# Reshaping a minibinder for a MOSC domain-containing protein

A cysteine sits in an exposed loop of this target, a MOSC domain-containing protein, with leucines, prolines and positively charged side chains nearby. An 89-residue minibinder lays its strands across that surface.

Target sequence: MMKISKLYKYPIKSLTPLESDSLDLNKFGYINGDRLFGFRFQNAGDRDNYEWQRKTSFAALMHMPQIAKLKVDFNEQTKILIVKNNEEIIIESHIDLNRSEIETNFTNFVLETDRSLIEKFPERFPFMLIGGEDHAHFHDGKDGGVTLHSQESLNDLNKKIGYEIDHQRFRSNIIIEGIEPWEEFNWIGKQIVINNLNFRVEKPVTRCLAINCNPEDGTRDKNVLKSMLDFQDKKPPEFSVKLIPLNNAGKISVGDPVHIS

Starting binder: HTFIIYDSDGKKLGEEETDDDKELLKSFLKALKEIKEKDEEDEFYLFSPDDDELYHIVMDDTELYILDDDNELREFDIDDEEKLLELLE

Predicted structure:
Amino acid sequence: MMKISKLYKYPIKSLTPLESDSLDLNKFGYINGDRLFGFRFQNAGDRDNYEWQRKTSFAALMHMPQIAKLKVDFNEQTKILIVKNNEEIIIESHIDLNRSEIETNFTNFVLETDRSLIEKFPERFPFMLIGGEDHAHFHDGKDGGVTLHSQESLNDLNKKIGYEIDHQRFRSNIIIEGIEPWEEFNWIGKQIVINNLNFRVEKPVTRCLAINCNPEDGTRDKNVLKSMLDFQDKKPPEFSVKLIPLNNAGKISVGDPVHIS
Amino acid sequence: HTFIIYDSDGKKLGEEETDDDKELLKSFLKALKEIKEKDEEDEFYLFSPDDDELYHIVMDDTELYILDDDNELREFDIDDEEKLLELLE
Repeated sequence: MMKISKLYKYPIKSLTPLESDSLDLNKFGYINGDRLFGFRFQNAGDRDNYEWQRKTSFAALMHMPQIAKLKVDFNEQTKILIVKNNEEIIIESHIDLNRSEIETNFTNFVLETDRSLIEKFPERFPFMLIGGEDHAHFHDGKDGGVTLHSQESLNDLNKKIGYEIDHQRFRSNIIIEGIEPWEEFNWIGKQIVINNLNFRVEKPVTRCLAINCNPEDGTRDKNVLKSMLDFQDKKPPEFSVKLIPLNNAGKISVGDPVHIS
Repeated sequence: HTFIIYDSDGKKLGEEETDDDKELLKSFLKALKEIKEKDEEDEFYLFSPDDDELYHIVMDDTELYILDDDNELREFDIDDEEKLLELLE
């Protein structure tokens, strides 16, 4: 009864998702193509340095919500990145061979939407596109991971806060259905099995201000954090759980059953 | 006033209660800077039960970013204690 209903990956930190019928886990325990790239500030490190850094070194929804307007399409076979502002293509380039063009066009978009940034922080620009190595990722948390929530938890959250919000605010990789609301939080400390792959349910995901941003346009249209404060006993809001893959590699797909071990 | 500080994972780091908001602010900022300098955390939550307010705080080397109760992101010089005190009232 419990099964995967939707799967997402986020090729570039803080940019829009790709919905997929399946996700592959690599030998390092990451979802292939999930937060594999990031737009880092020019002054945050050398181009060859792919060490994990905090989101304040990057273009991120928290402090540059205007990037939510950009729609990303990335073909992992051809390596062609397409980025649209509304219907206008502002990037169509090979992500490994044309990084300079990508960096220029992304920087132009950001500075056109907020011209004050170049005055305040001239040393941060142009952005540097980093990433593309299987062992390096740019999740907000240093340990990375795979995130999961249930449709039933989202439905109950919407009921309790009194307005509807889209699942994209939470940026989970795995959406499941067929459980009682919030039951995935009772799995913390336990293991689950999806298509013969074992995952430890490590911890809840504490939500940051990015969930207050509308995923279509980046406006801070709802104070979801505040609405959850009263619902969750006056402590930092939690939604989704973090999974740690226990297998070296494998594939999960929409419709796969989920079992508690 | 009572203030409760959490890390980015929602783990409680500490709790302070005082009648002197200025000294509390100085102690609070000093504690956050020390945690940042150790590269342990740069993202925190501050809960004020007296005001029923939760603040999301992110710190880089020179700036302090705070999401206030009105869903507005505010940016402060990390050394501008007066502006931070105004927000936390």

Every structure and binding outcome here is computed, and none is measured. Each design makes a few replacements in the current lead, the best binder so far, and is compared with it.

## E53K and E63I

Introduced into the starting binder, E53K and E63I produce a predicted gain in binding. Neither glutamate had a steady contact. Now the binder's I63 rests against target F121, while its K53 only grazes target K226. Covering an aromatic ring with a hydrophobic side chain plausibly helps, though the replacements are not tested separately. This becomes the current lead.

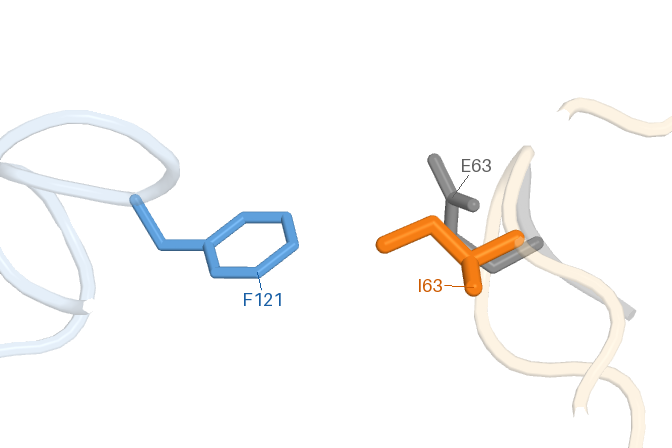
E63I beside target F121, with the old side chain gray, the new one orange and target residues blue. Each close-up shows one of several predicted models, with close polar atoms joined by dashes; the text goes by what most predictions agree on, which may be fewer bonds.

## L67S and D69N

L67S and D69N have a neutral influence on predicted binding. The binder's S67 still meets target L209. Its N69 gives up the salt bridge to target K226 but keeps the backbone hydrogen bond to N223 and adds contact with L225. The pose shifts, perhaps compensating, and the lead stands.

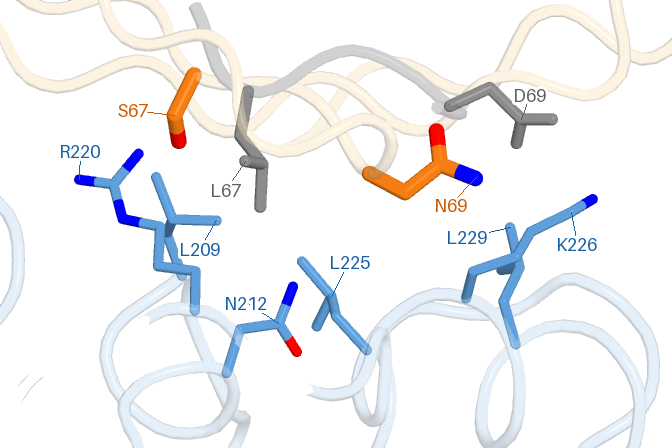
D69N and L67S near target L209, L225 and K226.

## E43D and I63G

Given E43D and I63G, the variant is expected to fall far short of the current lead. No reliable pose emerges, so new contacts cannot be read. A shorter aspartate might not reach target K55, the glutamate's salt-bridge partner, while glycine offers target F121 no side chain and may loosen the strand.

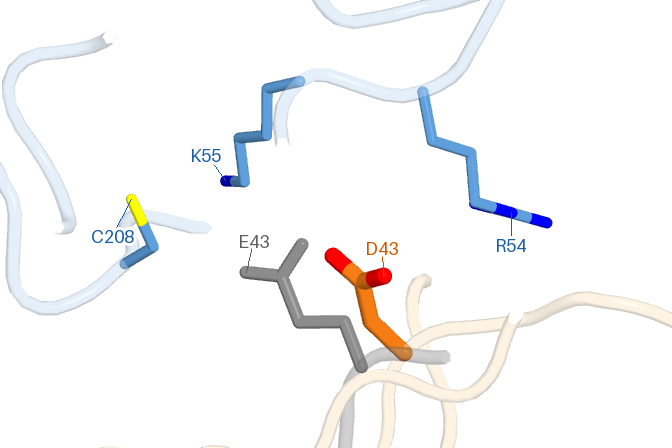
E43D with target R54, K55 and C208.

## D39Y, Y45F and Y65K

Together, D39Y, Y45F and Y65K produce no net change in predicted binding. The binder's Y39 loses the aspartate's bonds to target R54, but its E41 picks up a salt bridge there. F45 stays against target T206 and P236 without the tyrosine's hydrogen bond to the R207 backbone, and K65 merely brushes target H63. The lost bonds appear dispensable or replaceable. Nothing carries forward.

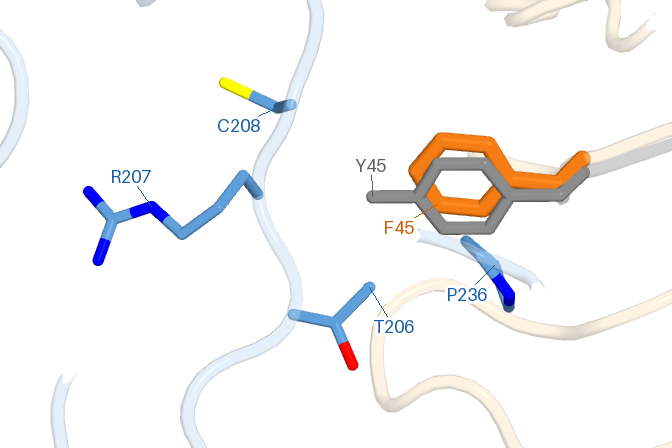
Y45F among target T206, R207, C208 and P236.

## G10S, Y45F and D52S

G10S, Y45F and D52S favor binding in the prediction. The binder's S10 hydrogen-bonds to target T206 and touches P236, where glycine offered little. S52 trades a salt bridge with target K234 for a hydrogen bond and removes a negative charge near target D230. F45 again sheds the bond to target R207. Better polar matching by the serines is a reasonable explanation, and all three enter the lead.

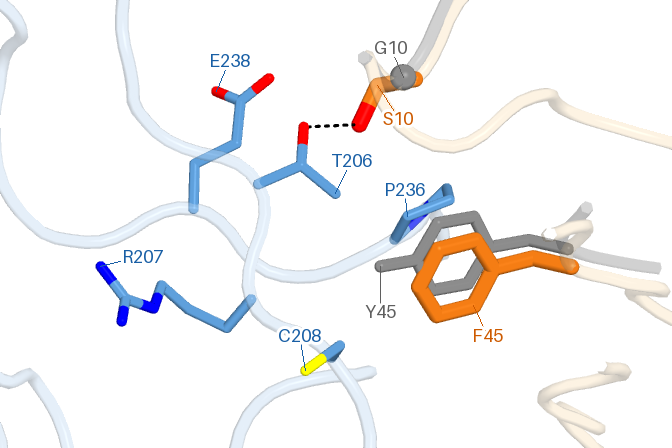
Y45F and G10S near target T206, P236 and E238.

## K36E, E40K and I63Y

With K36E, E40K and I63Y, the variant is expected to trail the current lead. The binder's Y63 keeps target F121 and reaches N43, E123 and R124, but the pose shifts and binder S10 loses its bond to T206. K40 puts a positive charge near target R54 and drops a backbone hydrogen bond to it, while position 36 stays out of contact. The new contacts may not repay the disruption.

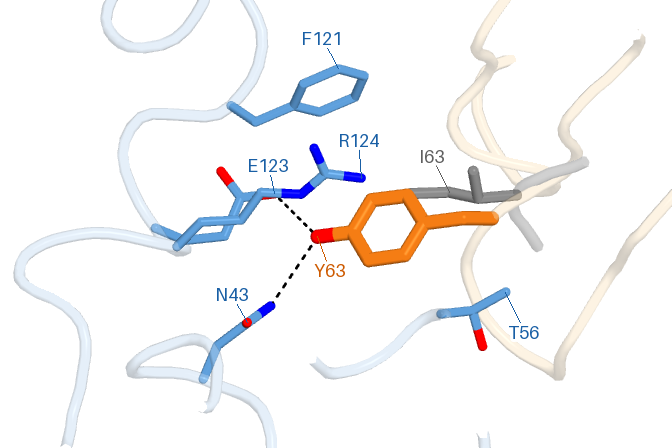
I63Y near target N43, F121, E123 and R124, with the old binder laid onto the new pose.

## F47I and L54I

Introduced into the current lead, F47I and L54I produce a predicted gain. The binder's I47 retains target L229 and K234 and adds K235 and P236. I54 settles against target K226, L229 and P237, where leucine made only glancing contacts. Isoleucine suits strands and seems to fit this patch more closely. Both carry forward.

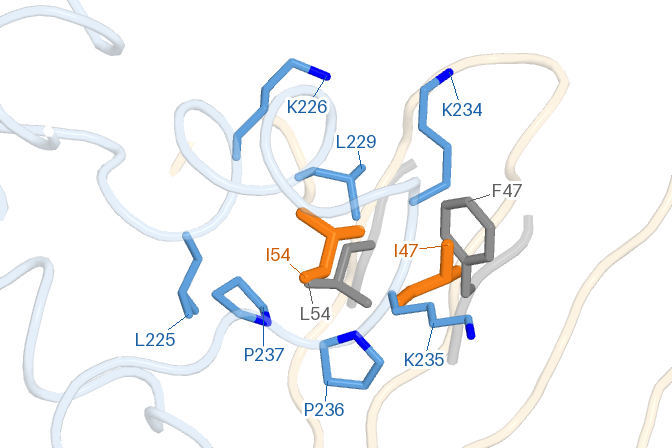
F47I and L54I against target K226, L229, P236 and P237.

## D39N, F45P and I47L

D39N, F45P and I47L strongly disfavor predicted binding. The binder's N39 cannot salt-bridge to target R54, P45 loses target T206, and L47 retains only target L229. Proline is the chief suspect because it lacks the backbone NH that strands use for pairing, but it is not tested alone.

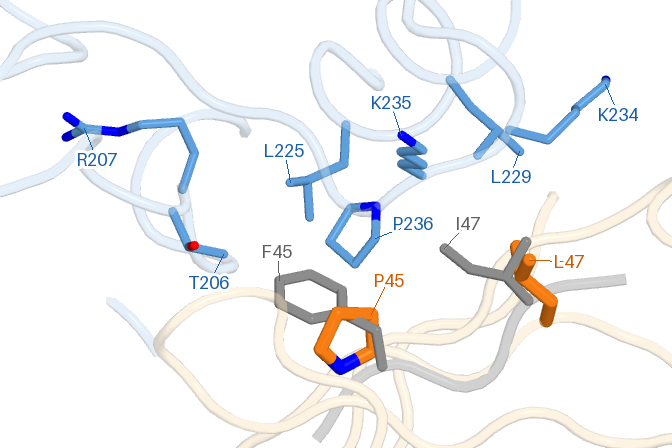
I47L and F45P near target T206, L229 and P236.

## E40D, V58N and L73K

Given E40D, V58N and L73K, the variant is expected to fall well below the current lead. The binder's D40 makes a backbone hydrogen bond to target R54 as D39 loses its hold there. N58 presents a polar amide to target M62, where valine was a hydrophobic match. K73 abandons the leucine's contact with target R220, possibly repelled by its charge.

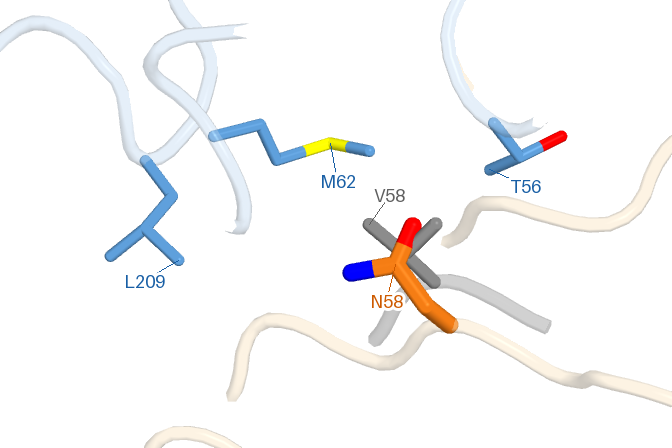
V58N with target T56, M62 and L209.

## K36Y and H56Y

In the current lead, K36Y and H56Y produce a gain in modelled binding. The binder's Y56 gives up the histidine's hydrogen bond to the target L209 backbone, but keeps contact with C208 and L209 and extends to L225. Broader hydrophobic coverage is the likelier cause, since Y36 has no steady target contact. Both are kept.

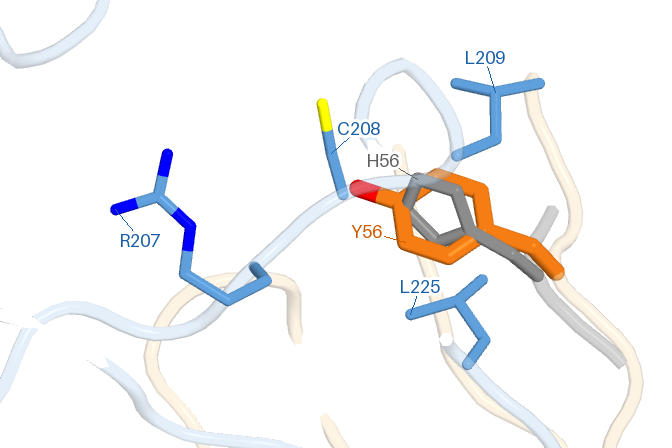
H56Y against target C208, L209 and L225.

## S8G and E40D

S8G and E40D have a neutral effect on predicted binding, so the lead stands. Binder position 8 only skims target T206 either way, and D40 keeps the hydrogen bond to target R54, which uses backbone. This suggests that V58N, L73K or both drove the earlier loss involving E40D.

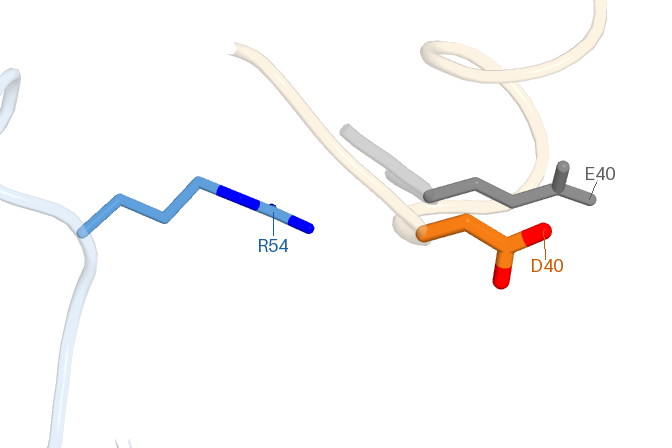
E40D beside target R54.

## I54L and M59K

Given I54L and M59K, the variant is expected to equal the current lead, which stays. The binder's L54 loses target K226 but holds L225, L229 and P237, and position 59 remains marginal to target T56. Either leucine or isoleucine appears adequate at binder position 54 in this setting.

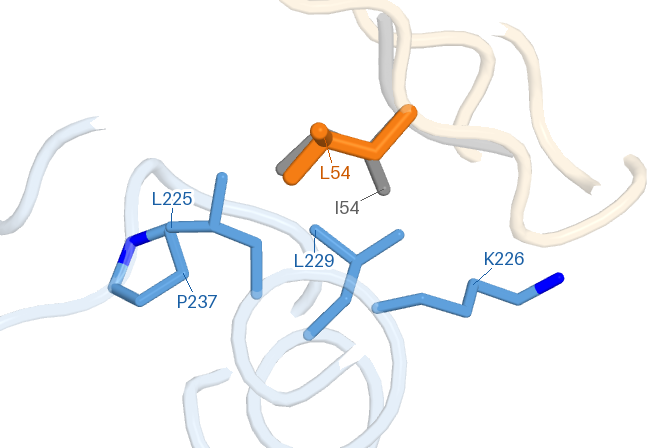
I54L among target L225, K226, L229 and P237.

## I47F and L67F

Introduced into the current lead, I47F and L67F produce a large predicted loss. The binder's F47 adds target K234 and its F67 adds target N223, yet binder I54 and Y56 both lose target L225, and F45 loses P237. The rings may crowd their neighbors. Earlier leads accommodated F47, so L67F or the combination could be responsible.

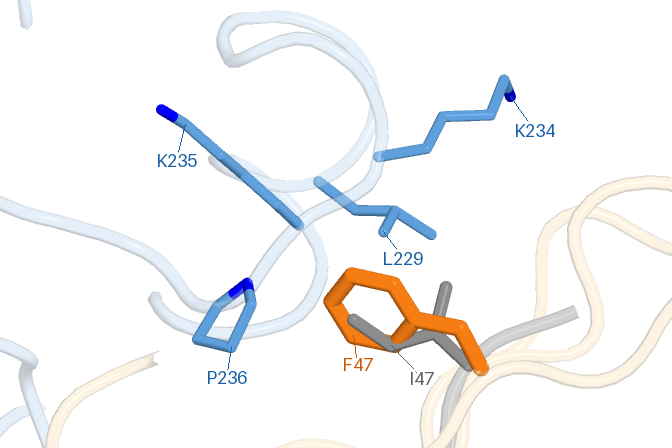
I47F near target L229, K234, K235 and P236.

## E40L and F45I

E40L and F45I are neutral for predicted binding, and neither is kept. The binder's L40 preserves the backbone hydrogen bond to target R54. I45 loses target P237 and only brushes T206 and P236, while binder S10 gains a backbone bond to T206. That may offset the looser fit, and an aromatic ring seems optional here.

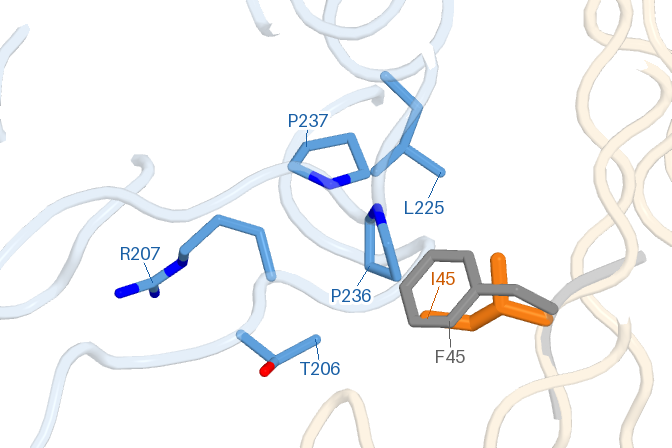
F45I near target T206, P236 and P237.

## N71R and E75S

Given N71R and E75S, the variant is expected to fall far behind the current lead. The binder's N71 hydrogen-bonded to target N212 and the backbone of R220 and K222. Arginine swaps that network for a bond to the target's D221 backbone, and S75 loses the salt bridge to target K120. Either loss could matter, as could added positive charge near these basic residues.

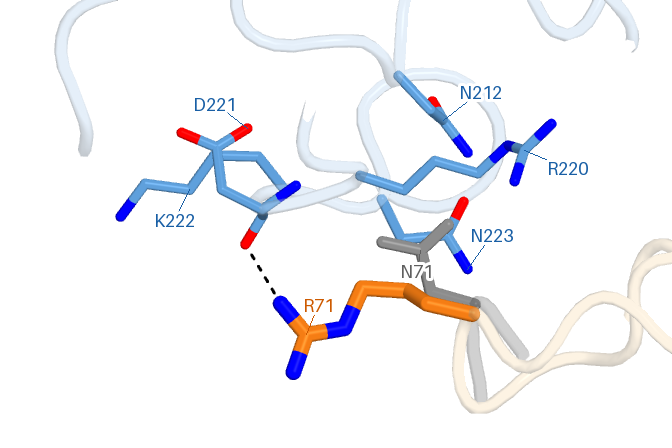
N71R among target N212, R220, D221, K222 and N223.

## What the target wants

The best design overall comes from the K36Y and H56Y step and also carries G10S, Y45F, F47I, D52S, E53K, L54I and E63I. It is predicted to bind far better than the start, with a confidently modelled interface.

Final binder: HTFIIYDSDSKKLGEEETDDDKELLKSFLKALKEIYEKDEEDEFFLISPDDSKIYYIVMDDTILYILDDDNELREFDIDDEEKLLELLE

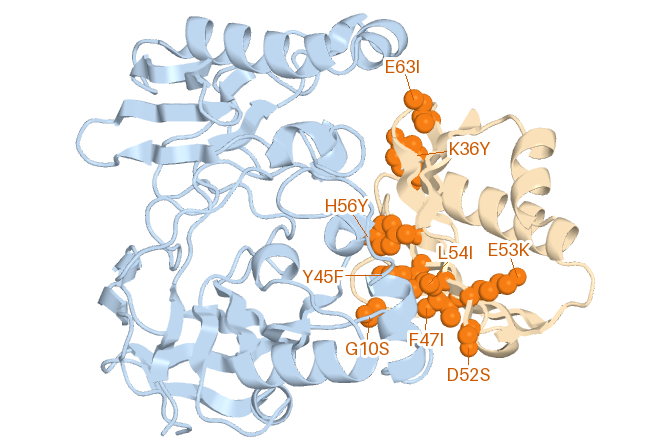
The final complex, with the target pale blue, the binder pale orange and side chains that differ from the start as orange spheres.

The predictions favor a hydrophobic strand face. The binder's F45, I47 and I54 cover the target's L229, P236 and P237, with some latitude at positions 45 and 54. Binder Y56 spans target C208, L209 and L225, V58 and L73 meet target M62, and I63 covers target F121.

Around that face, they favor small polar groups and well-placed acids. Binder S10 bonds to target T206 and E238, S52 to target D230 and K234, and N71 to target N212 and nearby backbone. Binder E43 and E75 pair with target K55 and K120.

The predictions argue against proline at binder position 45, glycine or tyrosine at 63, asparagine at 58, phenylalanine at both 47 and 67, and positive charges at 40, 71 or 73. Each came with other replacements, so these cautions are inferences.